The target is the lactose/cellobiose-specific IIB subunit of a PTS system from Anaerofustis: MITVLVVCGSGVATSTLASEKLKSLCKDENIEIDTYQCKTSDAKARKKMIDPDIIVTTTNMNEEFDIPVINGKALISEVGIKEFKLEFFEAMVKLLGSKSSSVQNG

The starting nanobody, numbered sequentially along its chain, is: EVQLVESGGGLVQPGGSLTLSCAASGSTFTFIFMAWYRQAPGKKRELVAGILINGFTAYADSVKGRFTISRDNAKNSVYLQMNSLRAEDTAVYYCAVLPPGRTDVGHWGQGTLVTVSS

The predicted pose of the binder on its target:
């Protein structure tokens, strides 16, 4: 199951709303995900603790992460939701494809 | 048990086209993720294209704009339209699927050979 860390700038309540919207978008597409939330200041620690597959943020982050970081402002504003879906689900395809490429030749 | 049967491979000239098909049997559920991989001699198996149950796709940079993945959920089938083929596309192509609730590919096809040669 894909695990997403949802990061918002100032409040856990905002990240909770974004997380619930993201889960709803996925469920409407017959895809289940796990989500965890935090504020921006906690993102590095939470990433280490949870080891998520994808970060979705509703704020600007300049920190480097070794996993995809996707702008999720549309989850709150509802402006540009189609563009968000393209970026998010494209990242999901690539992530799932990389997990599948671990098959060894027998 | 799920079985995957790839078809459509063959010999084609550079610039030519092929359509690969893969049908899954032995399962009644729709797969969350279906994909095509390829393996050239001496190389690791690499993702060519993937498609989610909701129709969203992604492509390897090397094939973007030339290949198109699609799926037919009613037939549990996935397709790869390959256009503008190049010699570097020569490989064995594998179909793969991810059942619901899994975190890794659970089922692979036997592969179909594509040779792009003058």

All structures and outcomes reflect a prediction model's assessment of the interface rather than laboratory measurement.

Gly50Pro+Thr103Val is predicted to bind far more weakly than the starting design, which serves as the reference until a variant improves on it. Binder Gly50 only grazes target Val93, and binder Thr103 brushes target Met1 and Lys99. The variant has no reliable pose, and these marginal contacts do not explain the loss.

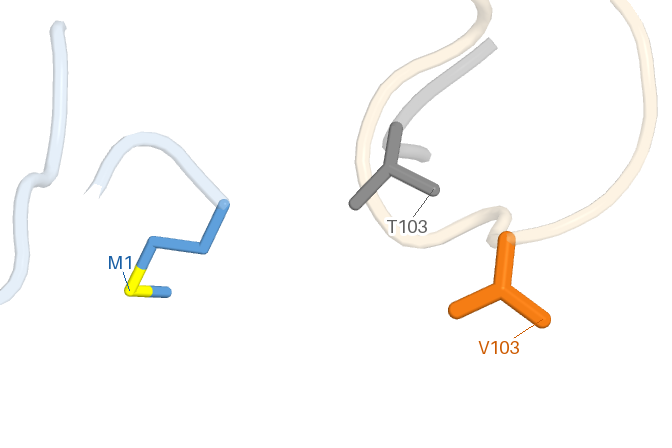
Thr103Val is overlaid on the reference pose near target Met1, with the old side chain gray, the new one orange and target residues blue. Here and below, any dashes link polar atoms that lie close in one sampled model; the discussion ignores those that don't recur across predictions.

Gly50Arg+Phe56Arg is predicted to diminish binding sharply. Binder Phe56 lies against target Lys85, Leu86 and Phe89, whereas the variant cannot be placed with confidence. Two long, charged side chains probably suit this largely nonpolar helix face poorly.

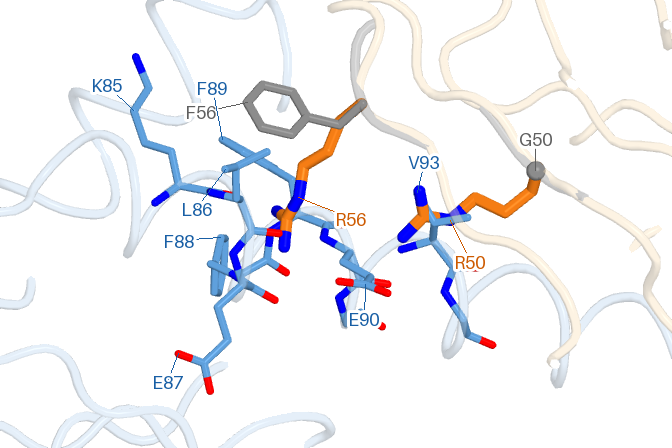
Gly50Arg+Phe56Arg is overlaid on the reference pose beside target Leu86, Phe89 and Val93.

With Phe33Val, predicted binding is much weaker. The CDR1 ring covers target Val93, Leu96 and Gly97, and its replacement leaves the pose uncertain. Valine is presumably too short to span that patch.

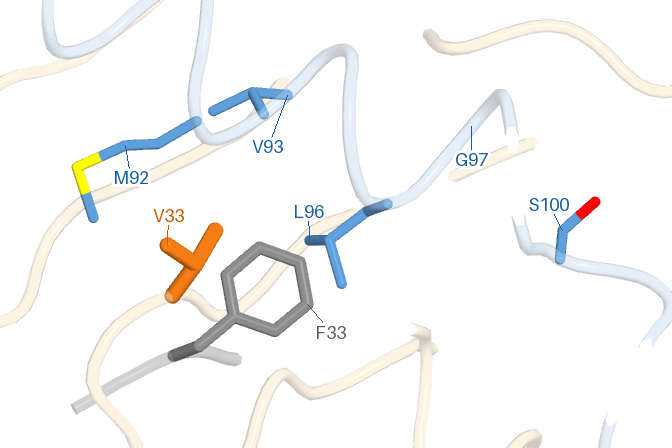
Phe33Val is shown with target Val93, Leu96 and Gly97.

Phe33Trp+Val105Asn is also predicted to bind far more weakly. It enlarges the same ring and makes CDR3 residue 105, which rests on target Ser100, polar. No dependable pose emerges, and either mutation could be responsible.

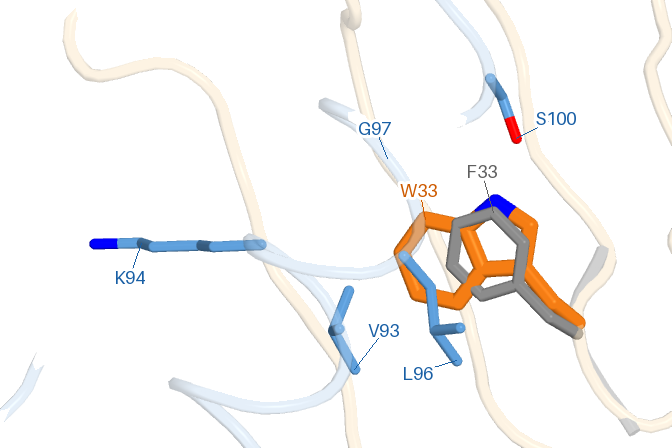
Phe33Trp is superimposed on the reference pose near target Val93, Leu96 and Gly97.

A large drop in predicted binding follows Phe33Leu+Ala58Phe. The variant removes the ring over target Val93, Leu96 and Gly97 and adds one where binder Ala58 meets target Val93 and Lys94. Lost coverage and crowding are both plausible, but the pose is unresolved.

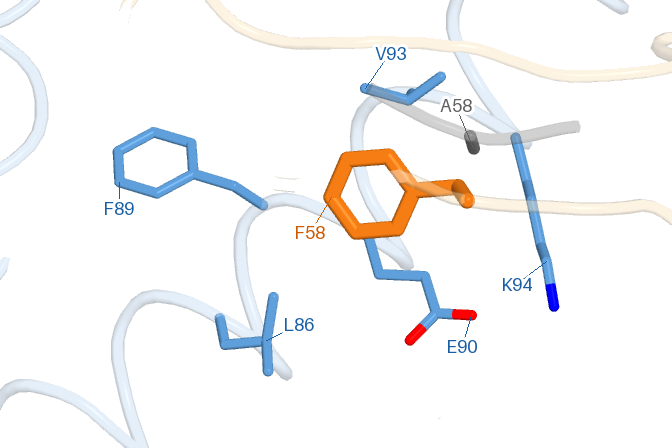
Ala58Phe is shown with target Glu90, Val93 and Lys94.

Gly50Phe alone is predicted to bind more weakly. A bulky ring replaces the CDR2 glycine that skims target Val93, and the binder's placement becomes unreliable. Since phenylalanine is chemically compatible with valine, lack of room is a likely cause.

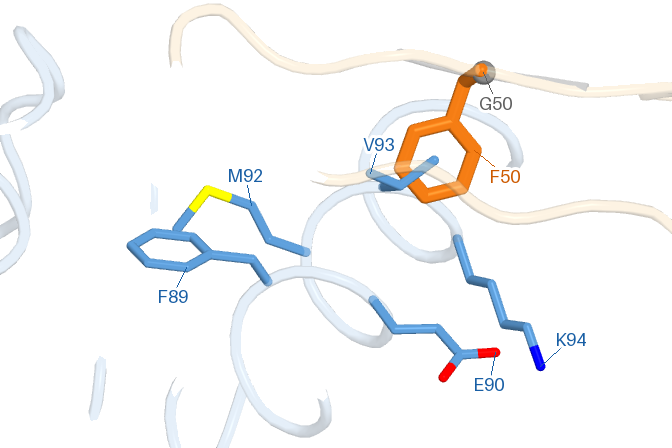
Gly50Phe is overlaid on the reference pose near target Phe89 and Val93.

Asn54Arg+Phe56Ile is predicted to diminish binding. Where binder Asn54 touches target Glu29, arginine adds a backbone hydrogen bond to it and a salt bridge with target Asp28. Binder Ile56, however, retains only target Phe89, losing Lys85 and Leu86, and binder Tyr37 and Leu52 also lose some packing. These losses appear to outweigh the gains, which include a salt bridge from binder Lys64 to target Glu90.

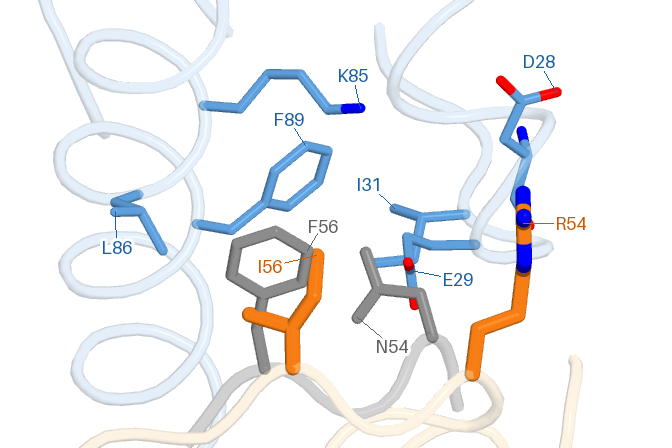
Asn54Arg+Phe56Ile is shown with target Asp28, Glu29, Leu86 and Phe89.

Phe56Tyr+Ala58Val is predicted to bind more tightly and becomes the reference. Tyrosine keeps a ring on target Leu86 and Phe89, though not Lys85, while valine preserves the contacts with target Val93 and Lys94. A hydrogen bond also appears between the backbones of binder Gly101 and target Met1. The fit may be snugger, but neither mutation can be credited separately.

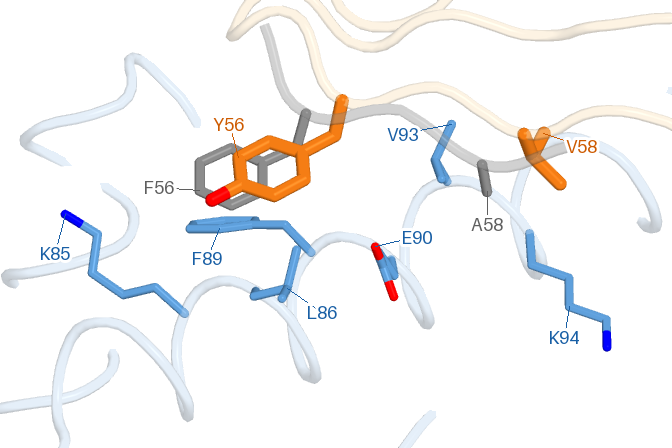
Phe56Tyr+Ala58Val is shown with target Leu86, Phe89, Val93 and Lys94.

Against this reference, Tyr56Arg+Thr57Ile is predicted to bind far more weakly. Binder Thr57 hardly reaches target Val93, whereas Tyr56 sits on target Leu86 and Phe89. Exchanging that ring for a charge is the likelier cause, although the variant has no trustworthy pose.

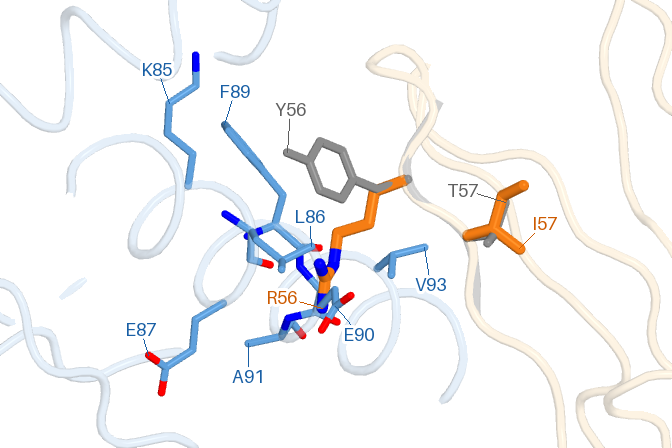
Tyr56Arg+Thr57Ile is superimposed on the reference pose beside target Leu86, Phe89 and Val93.

Leu52Lys+Tyr56Pro is predicted to diminish binding greatly. Binder Leu52 nestles among target Phe89, Met92 and Val93, where a lysine charge would probably be costly to bury. Proline also removes the neighbouring ring and constrains the backbone, and the resulting pose is uncertain.

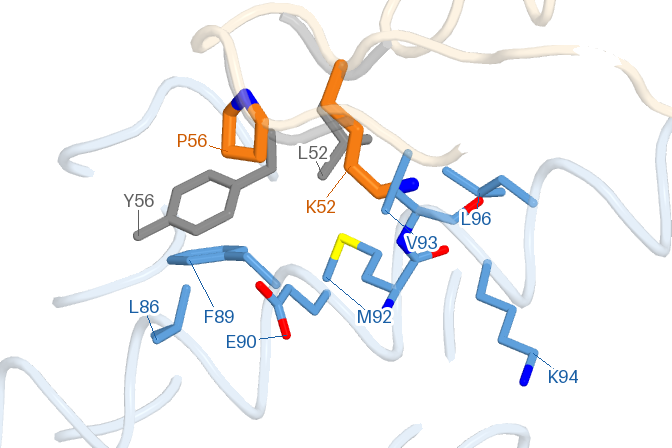
Leu52Lys+Tyr56Pro is overlaid on the reference pose near target Phe89, Met92 and Val93.

For Ile51Tyr+Asn54Lys, the prediction is much weaker binding. Binder Ile51 makes only glancing contact with target Val93, and binder Asn54 lies against target Glu29. Tyrosine might distort CDR2, but without a reliable pose the contacts offer no clear explanation.

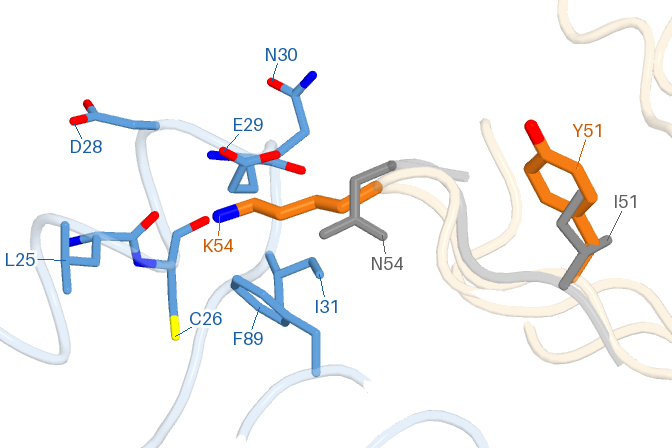
Ile51Tyr+Asn54Lys is overlaid on the reference pose near target Asp28, Glu29 and Ile31.

Gly106Pro is predicted to bind far more weakly. This CDR3 glycine has no persistent contact with the target, yet the variant cannot be positioned reliably. The effect is probably indirect, with proline restricting a conformation that the loop needs.

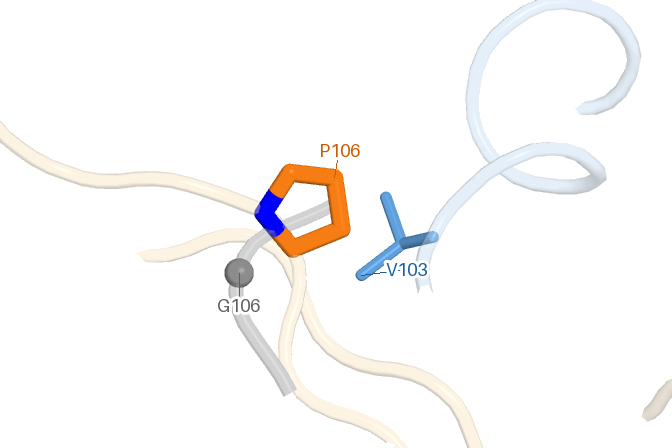
Gly106Pro is superimposed on the reference pose near target Val103.

On its own, Phe33Leu is predicted to diminish binding steeply. The ring's contacts with target Val93, Leu96 and Gly97 give way to an ill-defined pose. Together with Phe33Val, this suggests that hydrophobicity is insufficient here without the broad, flat shape of phenylalanine.

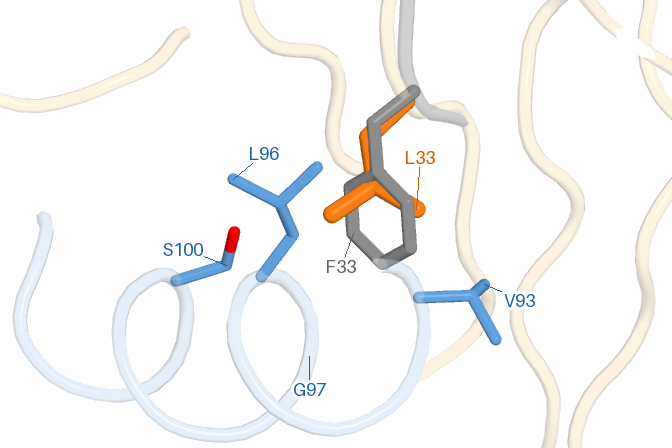
Phe33Leu is overlaid on the reference pose beside target Val93, Leu96 and Gly97.

Leu98Ile is predicted to bind far more tightly and is carried forward in the reference. Both isomers contact target Leu96, but binder Thr103 now reaches that residue too, and binder Val105 gains a backbone hydrogen bond to target Ser100. Binder Trp108 loses contact with target Val103. Branching closer to the backbone may settle CDR3 against the helix.

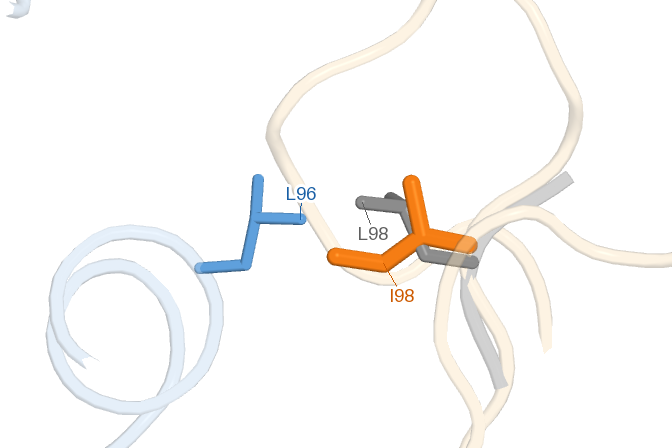
Leu98Ile is shown with target Leu96.

Asp104Thr leaves predicted binding essentially unchanged and is not retained. Aspartate grazes target Ser100, and threonine only brushes target Lys99 and Ser100, so this peripheral CDR3 charge seems to matter little.

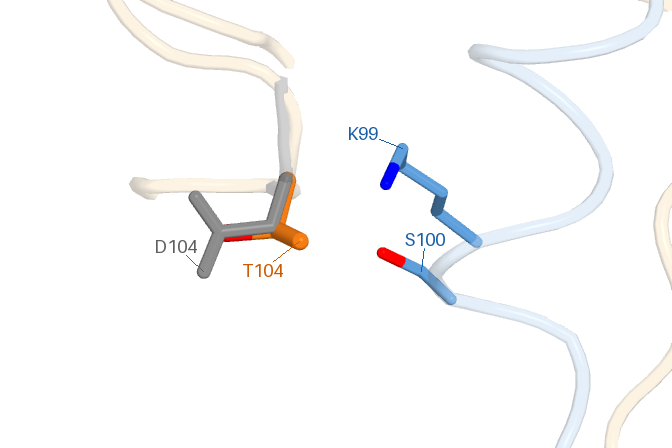
Asp104Thr is shown with target Lys99 and Ser100.

Leu52His+Val105Ile is predicted to bind much more weakly. Binder Leu52 now contacts target Ile31, Phe89, Met92 and Val93, a nonpolar cluster that may disfavor the more polar histidine. Isoleucine could also disturb the packing and hydrogen bond at target Ser100, and no dependable pose separates these possibilities.

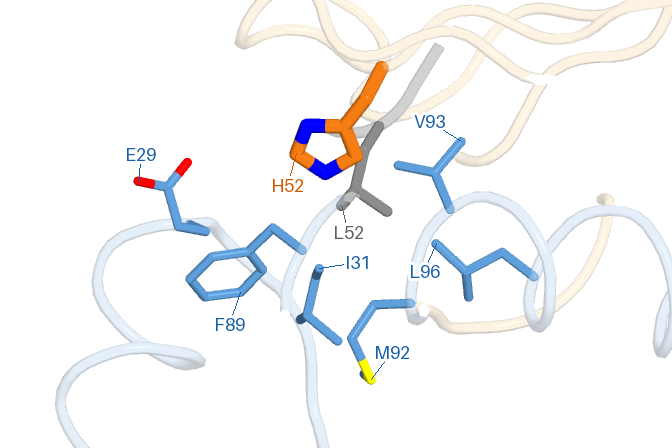
Leu52His is shown with target Ile31, Phe89, Met92 and Val93.

Asn54Leu+Val58Ala is predicted to boost binding and becomes the reference. Leucine extends the contact with target Glu29 to Asp28 and forms a backbone hydrogen bond to Glu29, while the restored alanine still meets target Val93 and Lys94. Among other shifts, binder Ile32 reaches target Asn30, and binder Leu52 exchanges target Met92 for Glu29. Closer engagement around target Glu29 may explain the gain, though neither mutation is isolated.

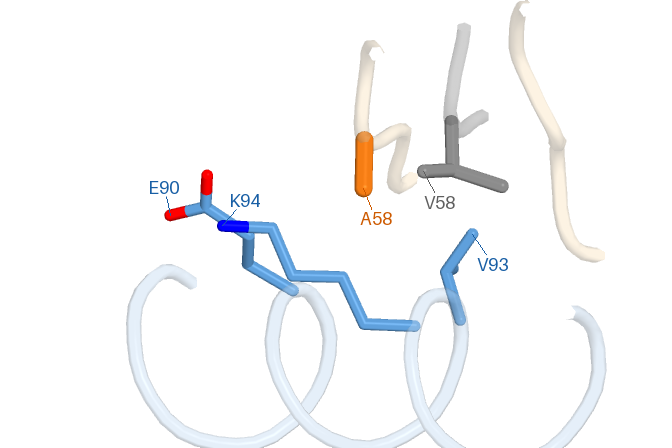
Val58Ala is shown with target Glu90, Val93 and Lys94.

Gly50Ser+Tyr56Thr is predicted to bind more weakly. Serine, like glycine, merely skims target Val93. Threonine keeps target Phe89 and adds Glu90, but gives up Lys85 and Leu86, both contacted by tyrosine in this reference. Packing is also lost between binder Tyr37 and target Gly97, and between binder Ala58 and target Val93, suggesting a looser fit along the helix.

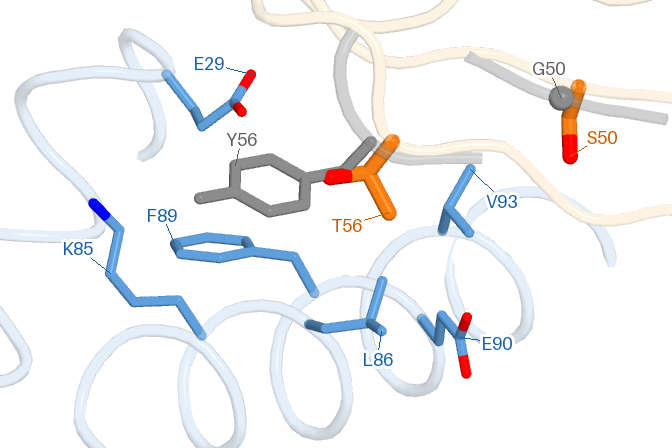
Gly50Ser+Tyr56Thr is shown with target Leu86, Phe89, Glu90 and Val93.

The best design overall carries Asn54Leu+Phe56Tyr+Leu98Ile, has a confidently modelled interface and is predicted to bind far more tightly than the start. Its sequence is: EVQLVESGGGLVQPGGSLTLSCAASGSTFTFIFMAWYRQAPGKKRELVAGILILGYTAYADSVKGRFTISRDNAKNSVYLQMNSLRAEDTAVYYCAVIPPGRTDVGHWGQGTLVTVSS

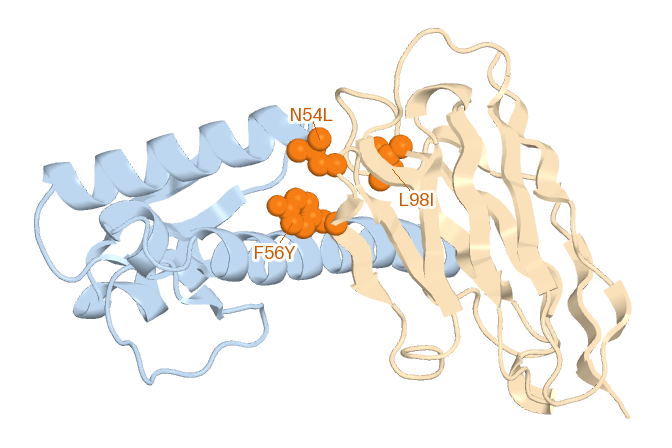
The whole complex shows the target in pale blue and the binder in pale orange, with side chains that differ from the start as orange spheres.

The predictions favor a binder that covers the target helix from Lys85 to Ser100 with closely fitting, mostly nonpolar side chains. Binder position 33 prefers phenylalanine over smaller aliphatic residues for target Val93, Leu96 and Gly97, and position 98 prefers isoleucine to leucine beside target Leu96. Paired mutations suggest, less directly, an aromatic ring at binder position 56 against target Leu86 and Phe89, leucine at 52 between target Ile31, Phe89 and Val93, and leucine at 54 alongside target Asp28 and Glu29. Binder position 58 accommodates alanine or valine, and 104 aspartate or threonine. Polar contacts complete the modelled interface: binder Tyr37 and Val105 hydrogen-bond to target Gly97 and Ser100, respectively, and binder Lys64 pairs with target Glu90.

On the binder, the predictions disfavor bulk at Gly50, proline at Gly106, and variants that make position 52 polar or remove the ring at 33 or 56. They favor preserving this packing over trading it for additional salt bridges.